Client: The target is a transcriptional regulator from Phyllobacteriaceae, possibly just one domain of it: MTRVLAALSIALSTLYAPTVFSAELVFVEIKGCVYCIRFDRQMAPAYATSEIGKRVPLRRVDLMRRWPDDLKHVERPPYTPVFILVEDGREIGRFLGYRSPRQFNRDLRLMLQKAPLKLAEHLRSSGGGR

The starting nanobody, numbered sequentially along its chain, is: QVQLQESGGGLVQAGGSLRLSCAASGSNFRVLFMGWYRQAPGKEREQVAGITSDGSTNYADSVKGRFTISRDNDTVYLQMNSLKPEDTAVYYCAAVVPERSSPFMLFAYWGQGTQVTVSS

Predicted structure:
Amino acid sequence: MTRVLAALSIALSTLYAPTVFSAELVFVEIKGCVYCIRFDRQMAPAYATSEIGKRVPLRRVDLMRRWPDDLKHVERPPYTPVFILVEDGREIGRFLGYRSPRQFNRDLRLMLQKAPLKLAEHLRSSGGGR
Amino acid sequence: QVQLQESGGGLVQAGGSLRLSCAASGSNFRVLFMGWYRQAPGKEREQVAGITSDGSTNYADSVKGRFTISRDNDTVYLQMNSLKPEDTAVYYCAAVVPERSSPFMLFAYWGQGTQVTVSS
Repeated sequence: MTRVLAALSIALSTLYAPTVFSAELVFVEIKGCVYCIRFDRQMAPAYATSEIGKRVPLRRVDLMRRWPDDLKHVERPPYTPVFILVEDGREIGRFLGYRSPRQFNRDLRLMLQKAPLKLAEHLRSSGGGR
Repeated sequence: QVQLQESGGGLVQAGGSLRLSCAASGSNFRVLFMGWYRQAPGKEREQVAGITSDGSTNYADSVKGRFTISRDNDTVYLQMNSLKPEDTAVYYCAAVVPERSSPFMLFAYWGQGTQVTVSS
């Protein structure tokens, strides 16, 4: 459990939260990629301030640099950009390429609809009934 | 299809030098990124050095000051000086290029590798 350290650091038991998990949207990029730059200009700021972006933060990983150890169970893609939804070091889903905010938001919504129950529970409880 | 051809590997004494080269062919127009990676037996493949089309470079900490990456169009070079036995590995060239059939993505291609052996 890659995030066990965060749970252990809260072992003061002031909050007996059931299962602590983390979810991230891994943005696999490379510097100078025109589609990555377009995402940065068109979508990344809106994602960062969106309800989903606050709960599922964007994490940037360079395709051609060392693959992070905590993502060892997530297959490194052979292309960029790729958006990979990861929960506790496990891949939930991914979608390929960036064309537009409309395409990004559609693909993200479809992927979140297929998310495991605990991610869906996280997002519903965070949404406060709406 | 993009093809990558490495050359320049071989056996060299510790303290010696080697120059690797890798030519990318079959690409449409522009290779965005080229780099060198290595894999020693029983270890994970690691980045050694990379260079983008704008000339920006990066290096692994273990090779800084000893290795220099450079690029001439679609050919990338790795000058390896002050070689150590720990540099023994298969060295792979990699390139990132636009994909003709999928205009919203760039693809990573890899060479077959060239052996570098540094004897003590």

Consultant: Every structure and binding effect here is computed, not measured.

Client: Is mutating the binder's Phe104 and Phe107 to Asn enhancing, neutral or detrimental for affinity?

Consultant: Strongly detrimental, by prediction. These CDR3 rings pack against target Arg99 and Tyr79, respectively, and with small polar amides replacing them, no reliable pose emerges. Lost packing is a plausible cause, but the mutations cannot be judged separately.

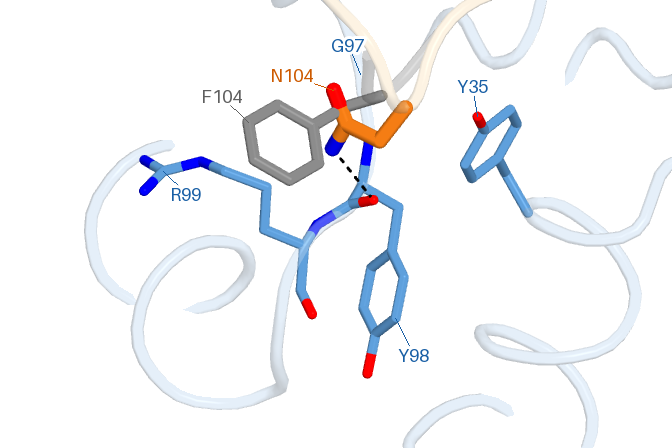
Phe104 to Asn near target Tyr35 and Arg99, with the old side chain gray, the new one orange and target residues blue. Only one of the repeated predictions is pictured each time, with dashes for its possible hydrogen bonds; only those that persist from model to model count as bonds in the text.

Client: Does Phe33 to Leu increase binding, decrease it or leave it unchanged?

Consultant: Predicted binding decreases sharply. This CDR1 ring rests on the target's hydrophobic loop residues Ile30 and Met64. Leucine leaves the binding mode uncertain, suggesting that hydrophobicity alone is insufficient here.

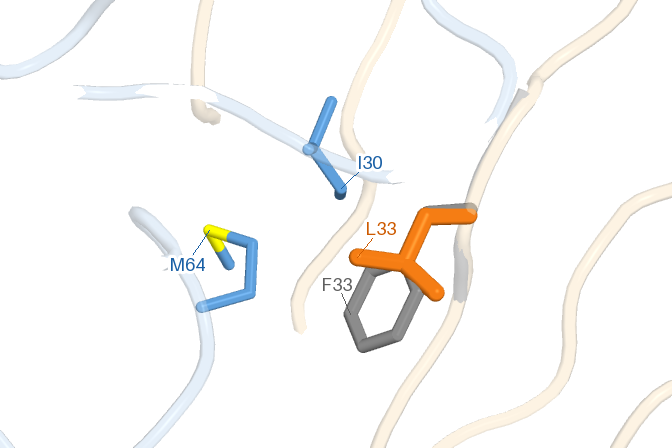
Phe33 to Leu, laid onto the earlier design's pose, beside target Ile30 and Met64.

Client: With Leu106 to Val and Phe107 to Asp, does the variant bind more tightly than the running best?

Consultant: No, modelled binding is much weaker. Leu106 in CDR3 packs against target Cys33 and Thr80 and shares a backbone hydrogen bond with Thr80. Shortening it while putting a charge beside target Tyr79 yields no dependable complex, and either mutation could be responsible.

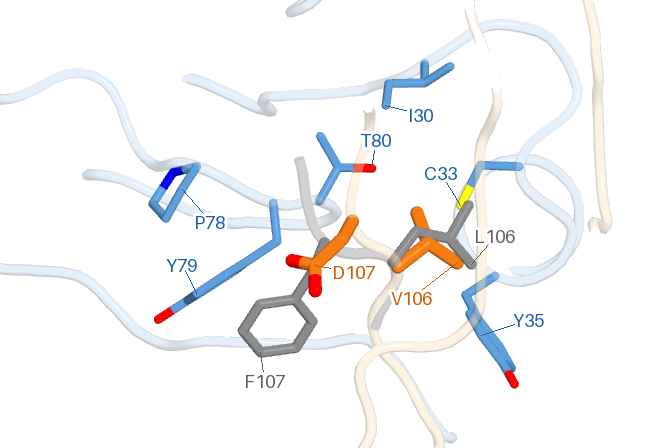
Leu106 to Val and Phe107 to Asp near target Cys33, Tyr79 and Thr80.

Client: Is the Phe104 to His variant a poorer binder?

Consultant: Yes, it is predicted to be far poorer. Histidine keeps the contact with target Arg99 and adds Gly97, while binder Leu32 loses target Gly32. A smaller, more polar ring may suit this site less, though the contacts hardly explain so large a drop.

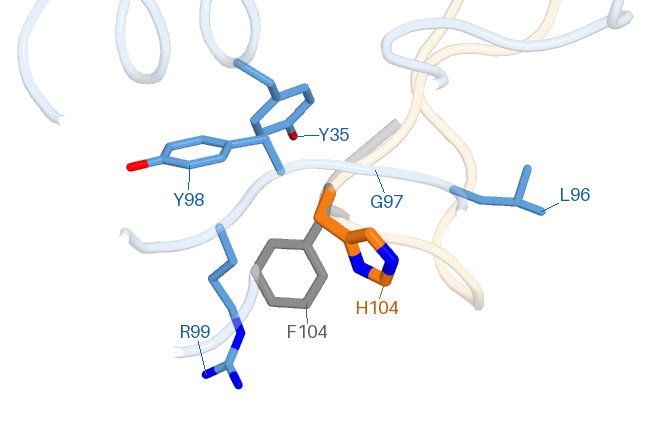
Phe104 to His beside target Gly97 and Arg99.

Client: How would you classify the effect of Leu106 to Phe on affinity?

Consultant: Enhancing, in the predictions. The side chain still touches target Cys33 and trades packing on Thr80 for the helix residues Val34 and Tyr35, while the backbone bond to Thr80 survives. The larger ring probably covers this nonpolar patch better. This variant becomes the running best.

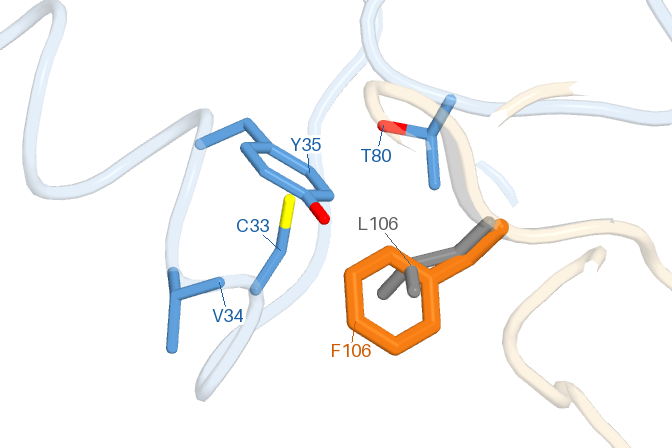
Leu106 to Phe among target Cys33, Val34, Tyr35 and Thr80.

Client: What does Met105 to Trp do to binding?

Consultant: Computed binding falls steeply. The CDR3 methionine lies against target Tyr79, Leu96 and Gly97, and tryptophan retains only the first two. That small difference does not account well for the result.

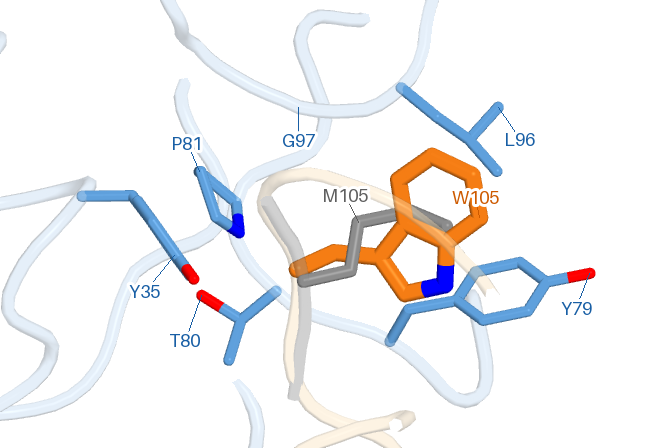
Met105 to Trp near target Tyr79, Leu96 and Gly97.

Client: Does Val96 to Ile bind more tightly than the running best?

Consultant: No, it is expected to bind far more weakly. Binder Val96, in CDR3, shares target Ile30 and Met64 with binder Phe33. One extra carbon leaves the model without a trustworthy pose, which hints at a tight space.

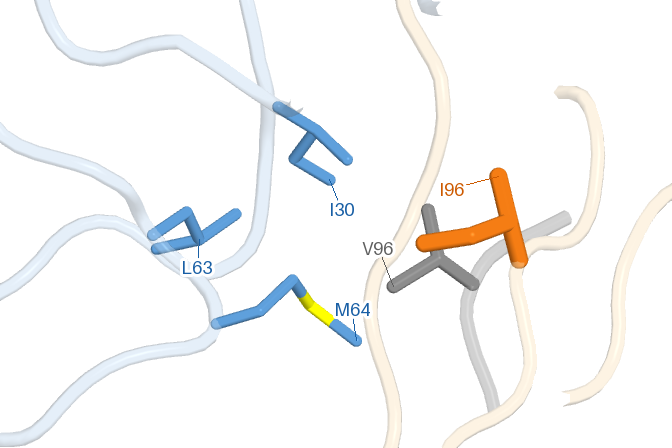
Val96 to Ile near target Ile30, Leu63 and Met64.

Client: Do Val96 to Ile and Met105 to Trp together make a poorer binder?

Consultant: Yes, a much poorer one, by prediction. As with Ile96 alone, placement is unreliable, so it is unclear what remains of either position's hydrophobic packing. Neither mutation rescues the other.

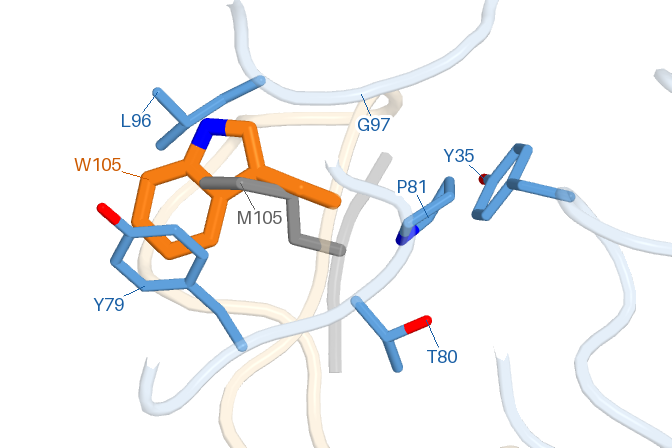
Met105 to Trp, one of the two mutations, near target Tyr79 and Leu96.

Client: Are Met105 to Gly and Phe106 to Asn enhancing, neutral or detrimental?

Consultant: Heavily detrimental to modelled affinity. Glycine gives up target Tyr79, Leu96 and Gly97 and merely grazes Tyr35, Thr80 and Pro81. Asparagine keeps the backbone bond to target Thr80 and adds another hydrogen bond there, but abandons Cys33, Val34 and Tyr35. Binder Asp54 gains a salt bridge to target Lys31, while binder Glu44 loses one to target Arg66. The new polar contacts apparently cannot replace the hydrophobic packing.

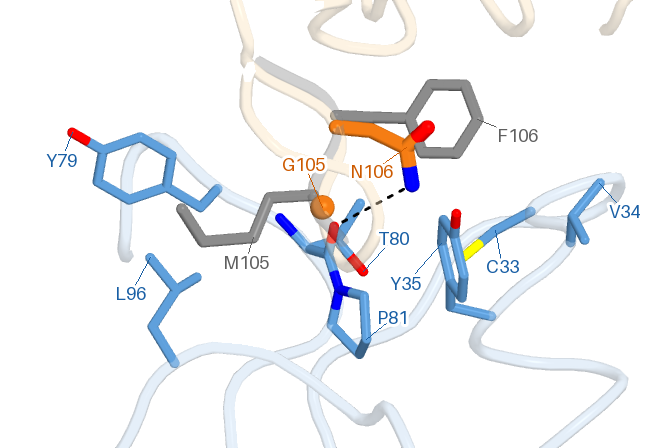
Met105 to Gly and Phe106 to Asn near target Tyr35, Tyr79 and Thr80.

Client: Does Phe33 to Ile raise binding, lower it or leave it alone?

Consultant: It greatly lowers predicted binding. Like leucine, isoleucine gives no convincing pose, so target Ile30 and Met64 seem to favor the broad, flat ring over a branched aliphatic chain.

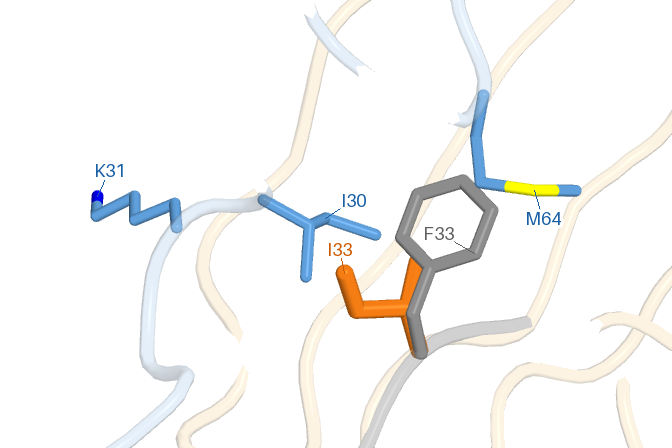
Phe33 to Ile, superimposed on the earlier design's pose, near target Ile30 and Met64.

Client: Is binding tighter with Glu99 to Leu and Phe106 to Leu?

Consultant: No, computed binding is far weaker. Binder position 99, in CDR3, has no lasting target contact either way. Leu106 regains packing on target Thr80 but loses Val34, and CDR1 slips: binder Leu32 leaves target Gly32 and Cys33, and binder Phe33 leaves target Ile30. This fits the preference for Phe106, although Leu99 may contribute.

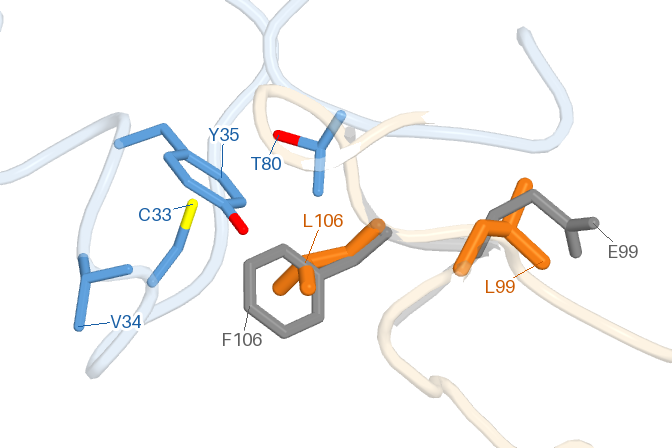
Glu99 to Leu and Phe106 to Leu, with target Cys33, Val34, Tyr35 and Thr80.

Client: Is the variant with Ala94 to Tyr and Val96 to Leu poorer than the running best?

Consultant: Yes, far poorer in the predictions. At the base of CDR3, tyrosine packs on target Met64, which alanine only brushes, but Leu96 loses Met64 and keeps just Ile30. Binder Tyr37 and Arg45 gain hydrogen bonds to target Asp62 and Met64, respectively, while the same CDR1 contacts disappear. The added bulk may push the binder out of position.

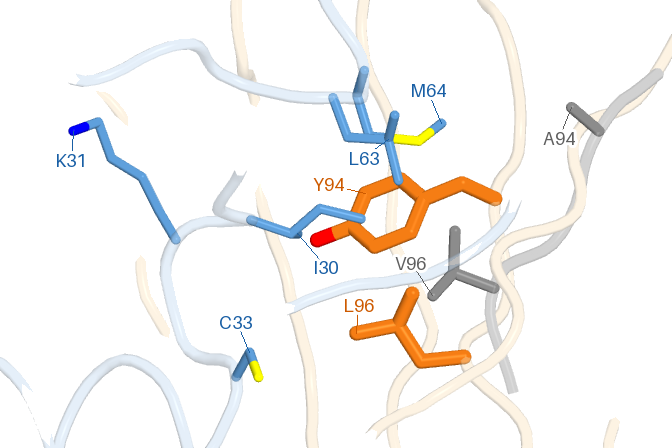
Ala94 to Tyr and Val96 to Leu near target Ile30 and Met64.

Client: How do you classify Thr52 to Asn with Phe107 to Trp?

Consultant: As severely detrimental to predicted affinity. Thr52 in CDR2 only skims target Lys31, and Phe107 leans on target Tyr79. The variant has no well-defined pose, so the contacts cannot say whether the amide or the bigger ring is at fault.

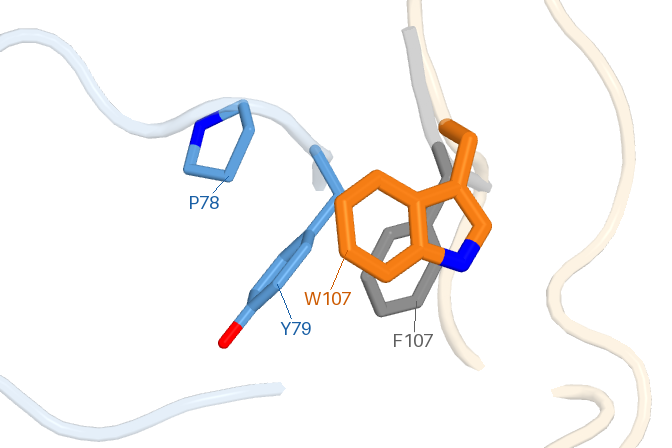
Phe107 to Trp, one of the two mutations, beside target Pro78 and Tyr79.

Client: Do Pro103 to Phe and Ala108 to Tyr increase or decrease binding?

Consultant: Modelled binding decreases greatly. In the running best, CDR3's Pro103 has no persistent contact, while Ala108 touches target Met64 and forms a backbone hydrogen bond with target Pro78. The variant cannot be placed reliably. Removing proline might loosen the loop, or tyrosine might crowd that backbone pairing.

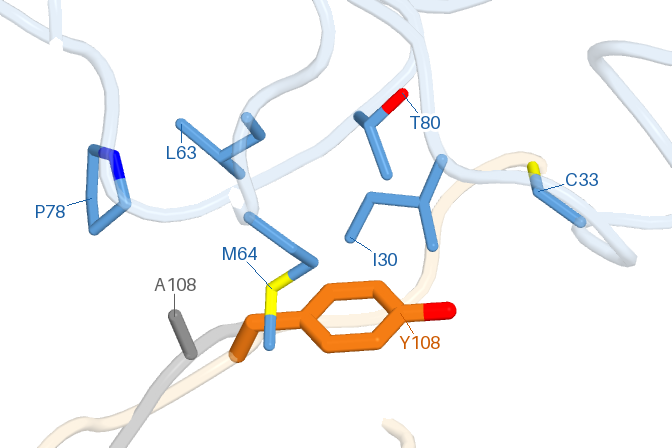
Ala108 to Tyr, one of the two mutations, near target Met64 and Pro78.

Client: Do Thr52 to Phe and Met105 to Trp give tighter binding?

Consultant: Yes, predicted binding is tighter. Phe52 packs against target Ile30 and Lys31, where threonine scarcely reaches, and Trp105 again holds target Tyr79 and Leu96. Binder Asp54 gains a salt bridge with target Lys31 and binder Val96 meets target Leu63, though binder Phe104 loses target Tyr35. Since Trp105 alone fares badly, Phe52 makes the difference, probably by covering nonpolar surface that includes the lysine's carbon chain. Whether Trp105 helps alongside it is unknown. Both mutations carry forward.

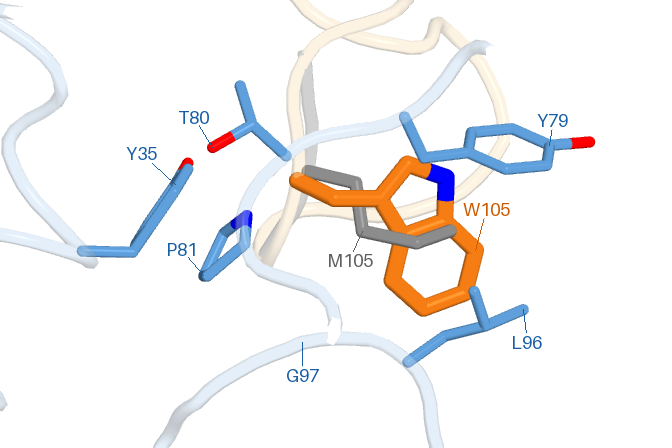
Met105 to Trp, one of the two mutations, near target Tyr79, Leu96 and Gly97.

Client: Do Pro98 to Lys and Phe107 to Ser make a poorer binder?

Consultant: No, a better one, by prediction. In CDR3, Lys98 lies against target Tyr35, whereas proline has no stable contact. Ser107 keeps target Tyr79 but releases Pro78, which binder Ala108 now packs on instead of Met64. Binder Phe104 gains a backbone hydrogen bond with target Tyr98, and binder Val96 swaps target Leu63 for Ile30. The loop may settle more comfortably, but neither mutation can take sole credit. This is the new running best.

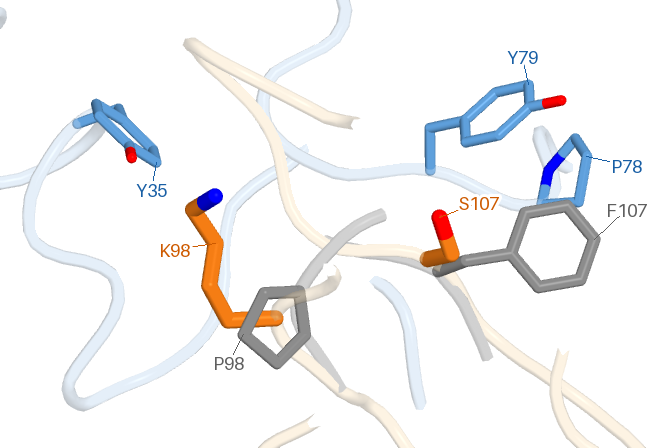
Pro98 to Lys and Phe107 to Ser near target Tyr35, Pro78 and Tyr79.

Client: Are Phe104 to Gln and Phe106 to Ile enhancing, neutral or detrimental?

Consultant: Strongly detrimental to computed affinity. Gln104 leaves target Tyr35 for Gly97 and Tyr98, keeping Arg99, and Ile106 exchanges target Val34 for Thr80. Both backbone bonds persist, and binder Lys98 and Ser102 add hydrogen bonds to target Tyr35. These apparently cannot compensate for removing two aromatic rings.

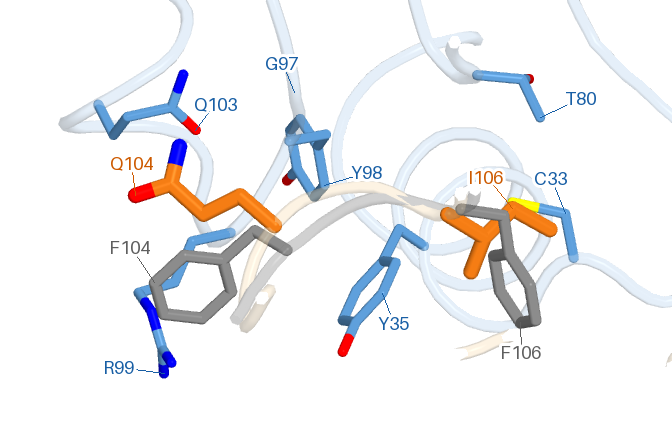
Phe104 to Gln and Phe106 to Ile near target Tyr35, Thr80 and Arg99.

Client: Which design is best overall?

Consultant: The one combining Thr52 to Phe, Pro98 to Lys, Met105 to Trp, Leu106 to Phe and Phe107 to Ser. It has a confidently modelled interface and is predicted to bind far better than the starting nanobody: QVQLQESGGGLVQAGGSLRLSCAASGSNFRVLFMGWYRQAPGKEREQVAGIFSDGSTNYADSVKGRFTISRDNDTVYLQMNSLKPEDTAVYYCAAVVKERSSPFWFSAYWGQGTQVTVSS

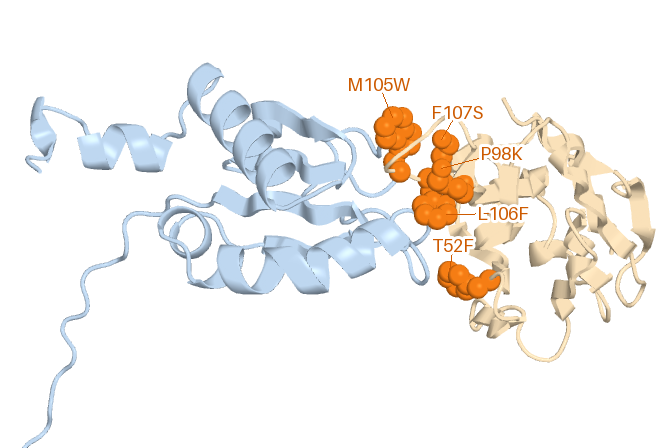
The final complex, with the target pale blue, the binder pale orange and side chains that differ from the start as orange spheres.

Client: What does this target want from a binder?

Consultant: The predictions favor hydrophobic cover of target Ile30 and Met64, with Phe33's ring and a compact Val96, supported by framework Tyr37 and Trp110. Target Lys31 suits a neighboring ring, Phe52, with Asp54 and Ser56 as polar partners.

In CDR3, they favor Phe106 against target Cys33, Val34 and Tyr35, and Phe104 against Tyr35 and Arg99. Binder positions 104, 106 and 108 form backbone hydrogen bonds with target Tyr98, Thr80 and Pro78, respectively. Position 105 seems to need a sizable hydrophobic side chain for target Tyr79 and Leu96, though tryptophan succeeds only alongside Phe52. Position 107 can do without a ring, at least as serine accompanied by Lys98.

They disfavor aliphatic replacements at binder position 33, extra bulk at 96, and trading the rings at 104 and 106 for smaller or polar side chains, even when new hydrogen bonds appear.